Designing a minibinder against the flagellar protein FliS

The target is FliS from Ligilactobacillus: MTNPYASHKNDYLRNQVMSASPNKLIEMLIEGAIKSIKKAEMAIEDKKIEAANNEIVHAQDIVDELKFSVNKEIEGDIPQQLISTYDVVEQELIQANIHKDKNHLEIALTMLNELLDAWKQITK

The starting minibinder has 64 residues: SRRRRLRESRRRLTVLKLLARDEYDDDDDDEEEYRSLQRWIYSEMYATIQALEEVEGDDGDDDE

The two are predicted to dock like this:
Amino acid sequence: MTNPYASHKNDYLRNQVMSASPNKLIEMLIEGAIKSIKKAEMAIEDKKIEAANNEIVHAQDIVDELKFSVNKEIEGDIPQQLISTYDVVEQELIQANIHKDKNHLEIALTMLNELLDAWKQITK
Amino acid sequence: SRRRRLRESRRRLTVLKLLARDEYDDDDDDEEEYRSLQRWIYSEMYATIQALEEVEGDDGDDDE
Repeated sequence: MTNPYASHKNDYLRNQVMSASPNKLIEMLIEGAIKSIKKAEMAIEDKKIEAANNEIVHAQDIVDELKFSVNKEIEGDIPQQLISTYDVVEQELIQANIHKDKNHLEIALTMLNELLDAWKQITK
Repeated sequence: SRRRRLRESRRRLTVLKLLARDEYDDDDDDEEEYRSLQRWIYSEMYATIQALEEVEGDDGDDDE
């Protein structure tokens, strides 16, 4: 029943998320979406359509959480620019899932990696 | 505020739910640990939602 190494994984993940700064949470979510999209690319290459669907939907769920976490109290164009970017990423994910096309996934990856880089510069 | 802390806790539980999937997706040896974490997450989310309903049901009691 008890596997000390398995329980360490739960402890580390829980502590990492529950103690993270708000900006670190956003980094972790962007990294999670990127990971799921890369898994979807591999699934498409392997012709595992159901796995690709599951990974793309998971990435969409993460992008939805990112979109809902945008701080709309910040004045200026940045909140709307972030929301618009997440909407474009979601549209690319939808098209990738319809066509099973890695090109749409690569567009989403490029956008998310650019966001991740920018977000890491803000949190330096 | 109590409302803000409860909303932050719910957000972090949602993030944990989303990220935990990636840690366990291919490991059958860890399946019971994954289900145990999911049960804990849903139990904490239920408690947080109930507390938020109590706070949001009290009109005029959200000032600091």

All structures and effects on binding described here come from computer predictions of the complex, not from measurements.

1. In the binder's first helix, R21 forms a salt bridge with target E55 and rests on H58, while D22 touches target K35 and hydrogen-bonds to H58. Are R21K and D22N together good or bad for binding? Good, by prediction, and both are kept. K21 retains only the H58 contact. N22 keeps the aspartate's partners and adds backbone-mediated hydrogen bonds with target G32 and K39. An amide can donate hydrogen bonds as well as accept them, which may help, but this candidate does not separate the edits.

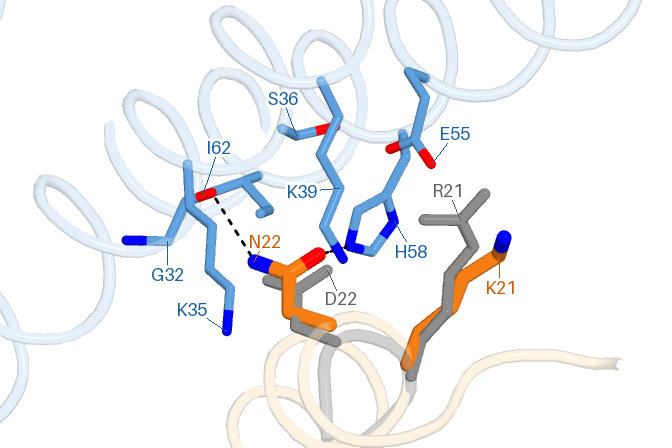
D22N and R21K beside target G32, K35, K39, E55 and H58, with old side chains gray, new ones orange and target residues blue. These views use one predicted model apiece and draw its polar contacts as dashes; a bond that most other predictions lack is treated as absent in the text.

2. Binder V15, in the first helix, lies against target V17, L25 and L29, and binder K21 against target H58. Does V15T with K21L bring a gain in affinity? No, predicted affinity falls below that of the best design so far, and both edits are dropped. T15 no longer reaches target L25, while L21 still meets H58. A hydroxyl in a hydrophobic patch is a plausible cost, although either edit could be responsible.

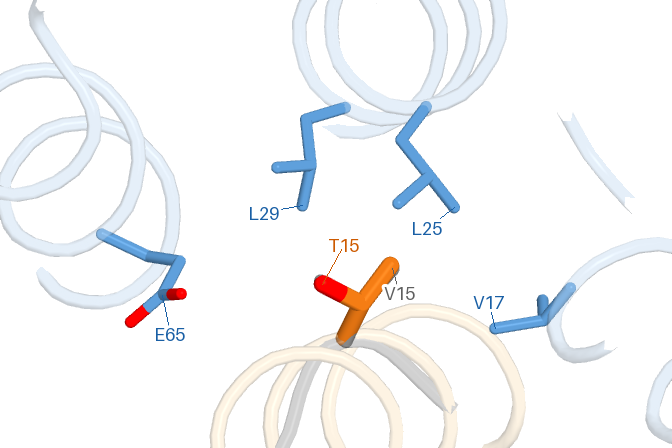
V15T among target V17, L25 and L29.

3. Binder R11, also in the first helix, forms a salt bridge with target E65. Does R11F raise binding? It does in the model, and the edit is carried forward. The ring settles against target L25, L29, E65 and S69, and binder T14 now touches E65 as well. Covering these leucines with a nonpolar side chain is probably worth more than the salt bridge it replaces.

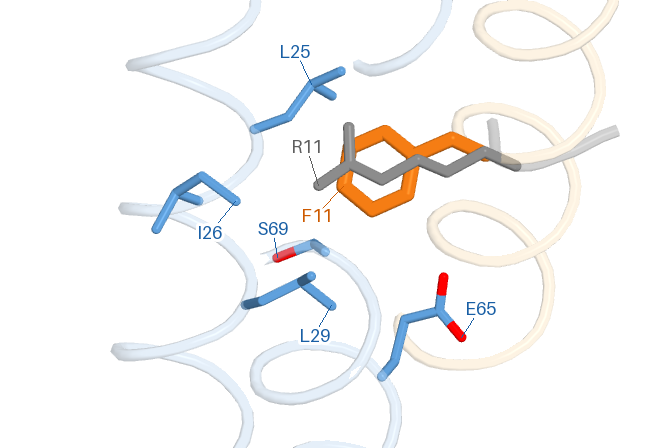
R11F with target L25, L29, E65 and S69.

4. First-helix R12 hydrogen-bonds to the target backbone at V17, M18 and A20 and lies along M18 and L25. In the binder's loop, Y24 touches target K9 and hydrogen-bonds to N10. What do R12K and Y24I mean for binding? Predicted binding is reduced, so neither stays. K12 keeps the packing but bonds only to the M18 backbone, and I24 gives up the tyrosine's partners, merely grazing target K39. Lysine lacks arginine's broad fan of hydrogen-bond donors and isoleucine has no hydroxyl, so both edits may contribute.

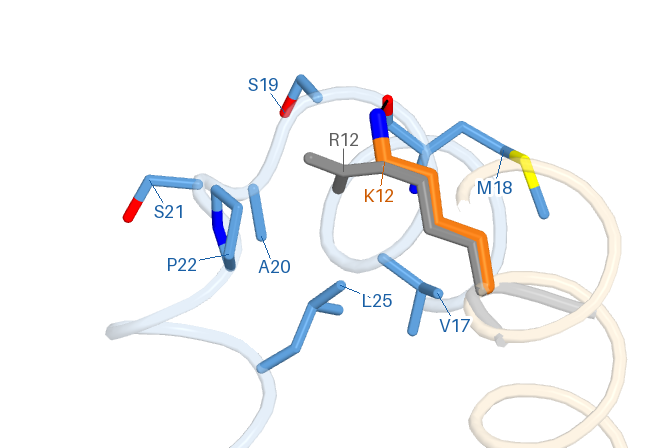
R12K near target V17, M18, A20 and L25.

5. In the binder's second helix, L37 rests against target N10 and R14. Is L37F good or bad for binding? Bad, according to the prediction, and leucine stays. F37 touches N10 but not R14. Elsewhere, binder E33 loses its backbone hydrogen bond to target N10, while binder D26 gains salt bridges with target K35 and K39. The larger ring may shift nearby parts of this particular design, but such mixed changes give no clear cause.

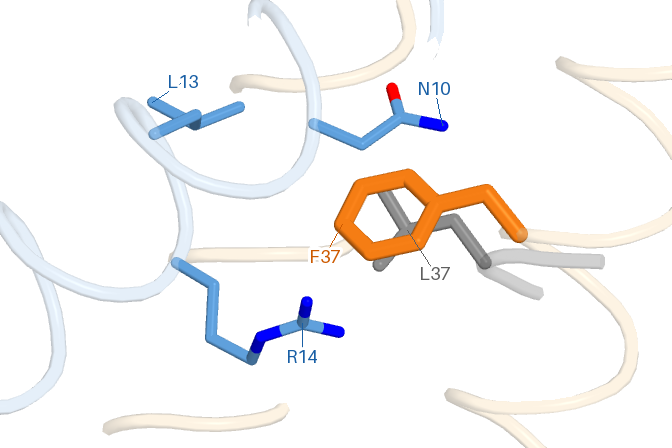
L37F beside target N10, L13 and R14.

6. First-helix L16 contacts target L13, R14 and V17, and second-helix L37 contacts target N10 and R14. Do L16Y and L37T improve affinity? No, modelled affinity drops sharply, and the pair is discarded. Y16 keeps the leucine's partners and adds target M18, while T37 trades its packing for a hydrogen bond to N10. Binder L13, E23 and Y24 all lose packing contacts. Crowding by the tyrosine, less nonpolar surface at position 37, or both could explain the drop.

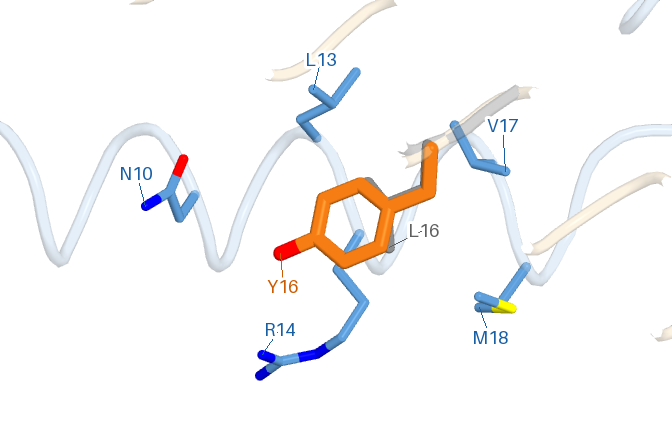
L16Y against target L13, R14, V17 and M18.

7. First-helix L18 sits among target H58, D61, I62 and E65, with a backbone hydrogen bond to H58. In the binder's loop, D29 forms a salt bridge with target K9. Do L18Y and D29I raise binding? They don't; they are predicted to lower it and are not kept. Y18 additionally reaches target L29 but loses the hydrogen bond, and I29 touches K9 with no charge to pair with it. Binder E23 and Y24 also lose their hydrogen bonds to target K9 and N10. The lost polar interactions may outweigh the added packing.

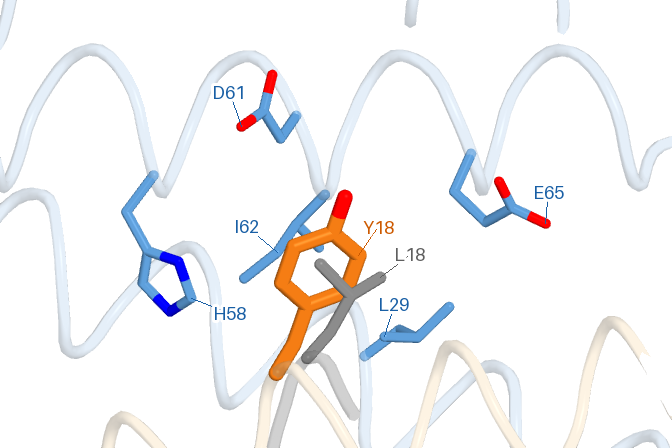
L18Y among target L29, H58, D61, I62 and E65.

8. Binder R12 bonds to the target backbone at V17, M18 and A20 and touches M18 and L25, while binder L37 meets target N10 and R14. What is the consequence of R12V with L37F? Computed binding is weaker, and the best design so far stands. V12 touches only M18, and F37 only N10. Valine is short and its side chain cannot hydrogen-bond, a likely cost, but L37F alone already weakens the prediction for this same design.

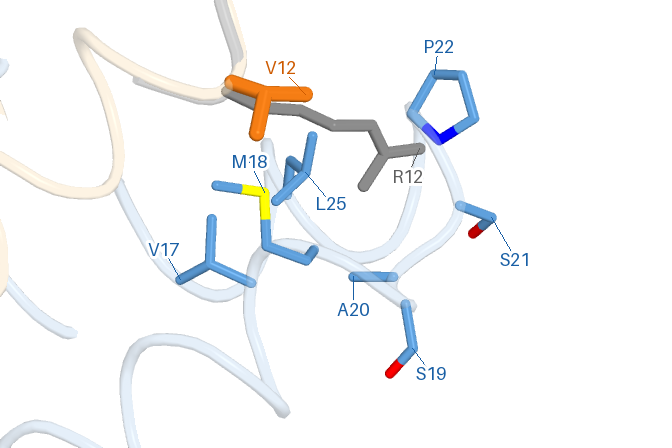
R12V near target V17, M18, A20 and L25.

9. Near the end of the first helix, K21 leans on target H58, and N22 hydrogen-bonds to H58 and the target's G32 backbone. Are K21Y and N22Y good or bad for binding? Bad, in the model, and both are set aside. Y21 adds a hydrogen bond to target E55. Y22 bonds to target G32 and S36 and touches K35 and H58, but no longer hydrogen-bonds to H58. Adjacent rings may be too bulky here, even though they touch more of the target.

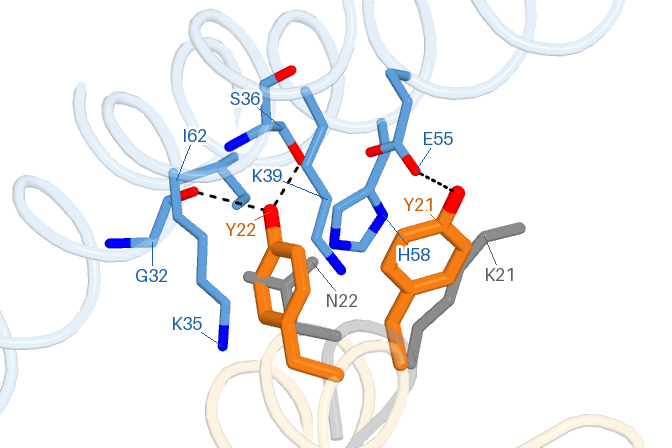
K21Y and N22Y with target G32, K35, S36, E55 and H58.

10. D26 lies in the binder's loop and makes no lasting contact with the target. Is D26P a gain-of-affinity edit? Yes, predicted affinity improves, and this becomes the best design so far. P26 makes no lasting contact either, but binder L19 now meets target L13 and binder N22 settles against target G32, while binder L13, E23 and Y24 lose some packing. Proline restricts the backbone, so it may act indirectly by shaping the loop. Removing a charge from this very acidic stretch could also help.

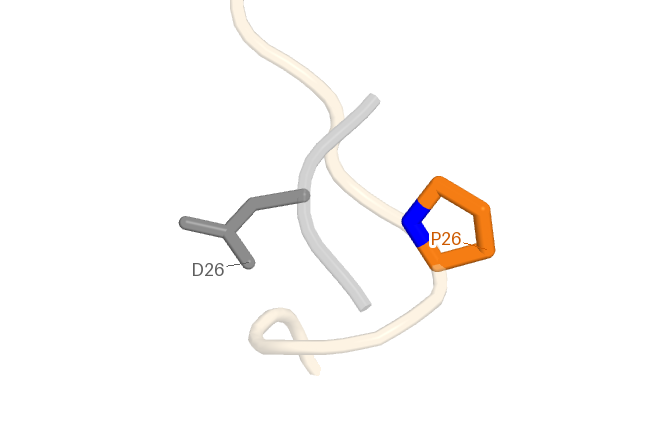
D26P, with the old binder laid onto the new pose and no target residue near enough to be drawn.

11. First-helix L16 now touches target L13, R14, V17 and M18. Does L16I raise binding? It doesn't; computed binding is essentially flat, so leucine is retained. I16 keeps R14 and V17 but loses the others. This suggests that a medium-sized aliphatic side chain covering those two target residues is enough.

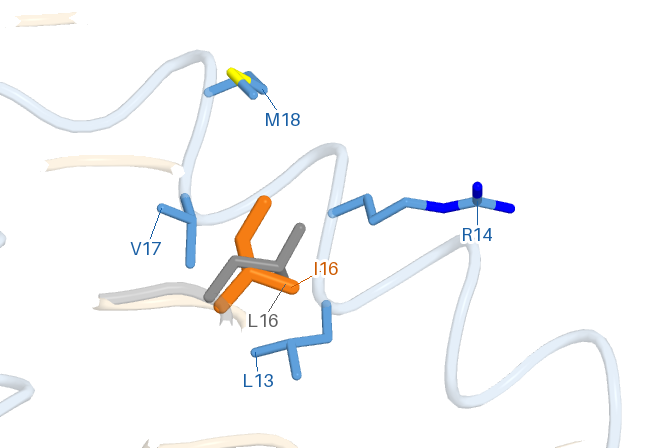
L16I beside target L13, R14, V17 and M18.

12. Binder L18 nestles against target H58, D61, I62 and E65 and has a backbone hydrogen bond to H58. What does L18T do to binding? It greatly reduces predicted binding and is rejected. T18 touches only target L29 and I62, and the neighbouring binder residues L19 and N22 lose their packing against target M28 and G32. Threonine is probably too small and polar to fill the site. So large an effect from a single edit points to L18 as an anchor.

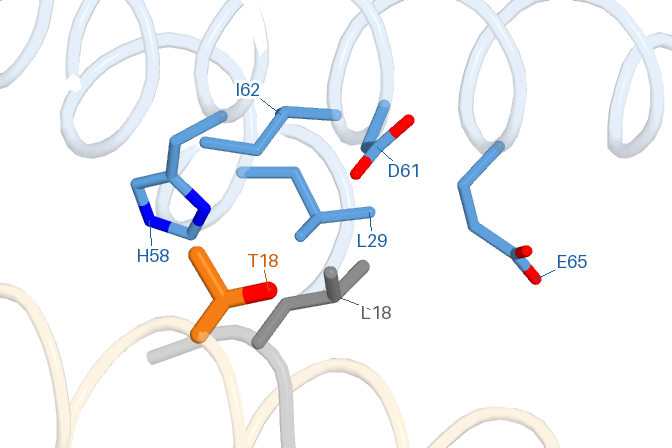
L18T among target L29, H58, D61, I62 and E65.

13. In the first helix, F11 covers target L25, I26, L29, E65 and S69, while R12 bonds to the target backbone at V17 and A20 and touches V17, M18 and L25. Are F11Y and R12F good or bad for binding? Very bad, by prediction, and neither is adopted. Y11 loses I26 and L29, and F12 still meets M18 and L25 but makes no hydrogen bonds. The added hydroxyl may suit the hydrophobic patch poorly, and lost backbone bonds recur with every replacement of R12, though each edit's share is unknown.

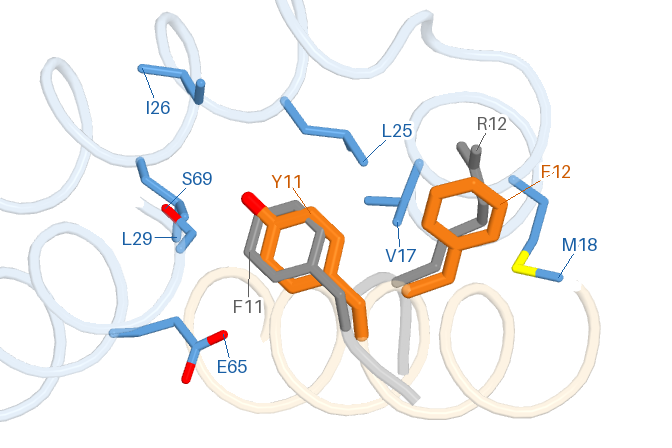
F11Y and R12F with target V17, M18, L25, I26, L29, E65 and S69.

14. Second-helix E33 touches target S7 and hydrogen-bonds to its backbone. Does E33R bring a gain in affinity? No, it reduces modelled affinity, and glutamate stays. R33 still touches S7 but loses the bond. The likely reason is that a carboxylate can accept a hydrogen bond from a backbone amide, which arginine's side chain cannot.

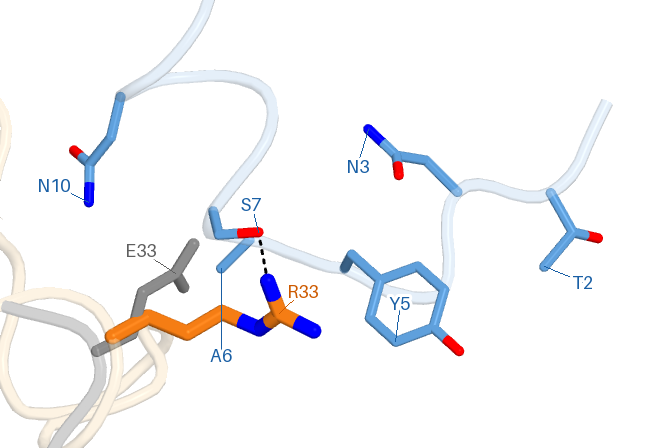
E33R near target A6, S7 and N10.

15. Binder K21, in the first helix, contacts only target H58. Does restoring arginine with K21R raise binding? It doesn't; predicted binding is about the same, and lysine remains. R21 regains the salt bridge with target E55 and adds a hydrogen bond to the N54 backbone. These may do little more than replace interactions with water. The result also suggests that D22N supplies the gain in the first candidate, although the design has since changed elsewhere.

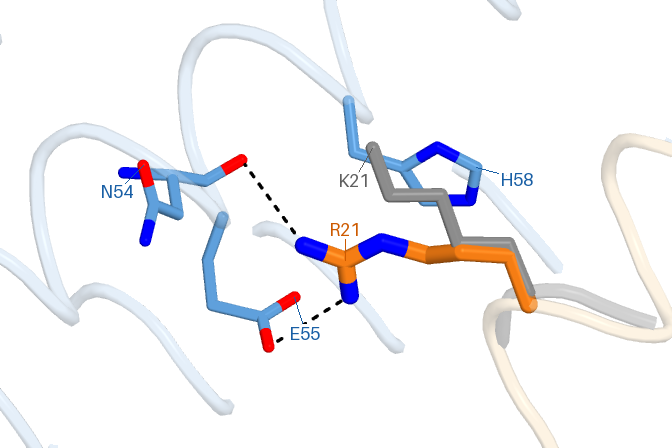
K21R beside target N54, E55 and H58.

16. First-helix N22 fits against target G32 and makes hydrogen bonds with G32, K39 and H58, while loop residue D29 pairs with target K9. What follows from N22F with D29Y? Predicted binding is far weaker, and both edits are dropped. The model cannot place this binder reliably, so no new contacts can be read from it. Losing the amide's hydrogen bonds, losing the salt bridge and adding bulk are all possible causes.

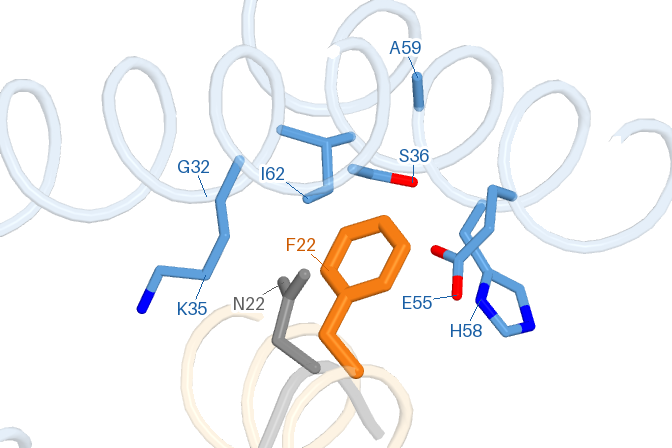
N22F with target G32, K35, S36 and H58.

17. Binder A20, in the first helix, only brushes target L13. Is A20R good or bad for binding? Bad, as computed, so alanine is kept. R20 makes fuller contact with target L13, and the binder's own L13 meets target M18, but binder N22 loses its packing against target G32. A long, charged side chain beside a leucine may disturb how the helix sits, though the contacts do not settle this.

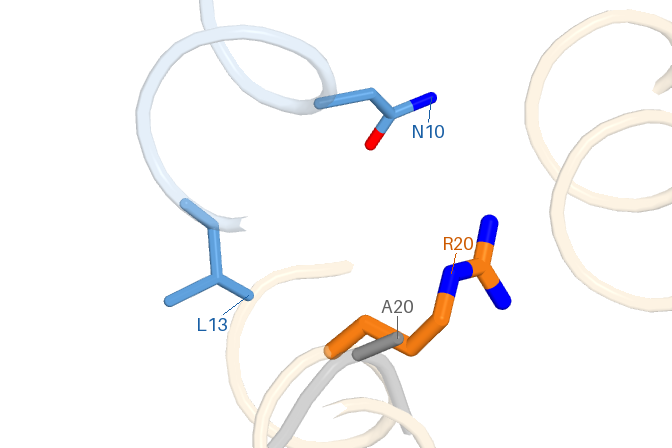
A20R near target N10 and L13.

18. First-helix R10 has no consistent contact with the target, and second-helix L37 now touches only target N10. Do R10L and L37F together improve affinity? Yes, predicted affinity rises, and both are kept. L10 has no consistent contact either, F37 still meets N10, and binder L13 regains target M18. These contacts explain little. L37F alone is unfavorable in candidate 5, which hints at an indirect benefit from R10L. However, that candidate lacks P26 and R10L is never tried alone, so the credit stays with the pair.

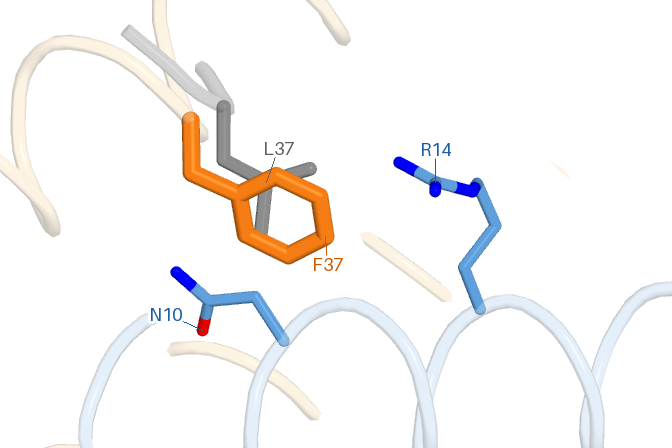
L37F beside target N10 and R14.

The best design overall carries R10L, R11F, R21K, D22N, D26P and L37F. It is predicted to bind far better than the starting design, and its interface is modelled with confidence.

Its sequence is: SRRRRLRESLFRLTVLKLLAKNEYDPDDDDEEEYRSFQRWIYSEMYATIQALEEVEGDDGDDDE

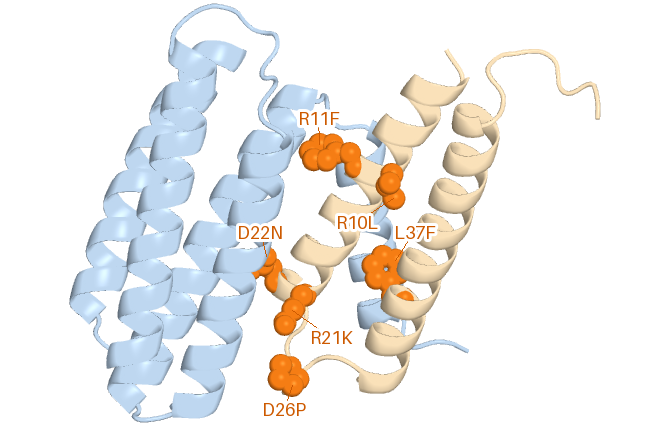
The whole final complex, with the target pale blue, the binder pale orange and the side chains that differ from the start shown as orange spheres.

Against FliS, the predictions favor a binder whose first helix presents a hydrophobic face. Phenylalanine at position 11 and valine at 15 cover the patch formed by target V17, L25 and L29. Leucine or isoleucine at 16 lies over target R14 and V17, and leucine at 18 fills the site among target H58, D61, I62 and E65. Hydrogen-bonding side chains flank this face: arginine at 12 reaches the target backbone at V17 and A20, and asparagine at 22 links target G32 and H58. Position 21 takes lysine or arginine about equally well.

Beyond that helix, the predictions favor proline at 26, glutamate at 33 near target S7 and, less certainly, aspartate at 29 facing target K9. Phenylalanine at 37 is favored only in the design that also has binder L10 and P26. They disfavor a small polar residue at 18 and arginine at 20 or 33. On the weaker evidence of paired edits, they also argue against replacing R12, putting threonine at 15 or tyrosine at 11, and placing aromatic rings at 16, 18, 21 or 22, even where a ring touches more of the target.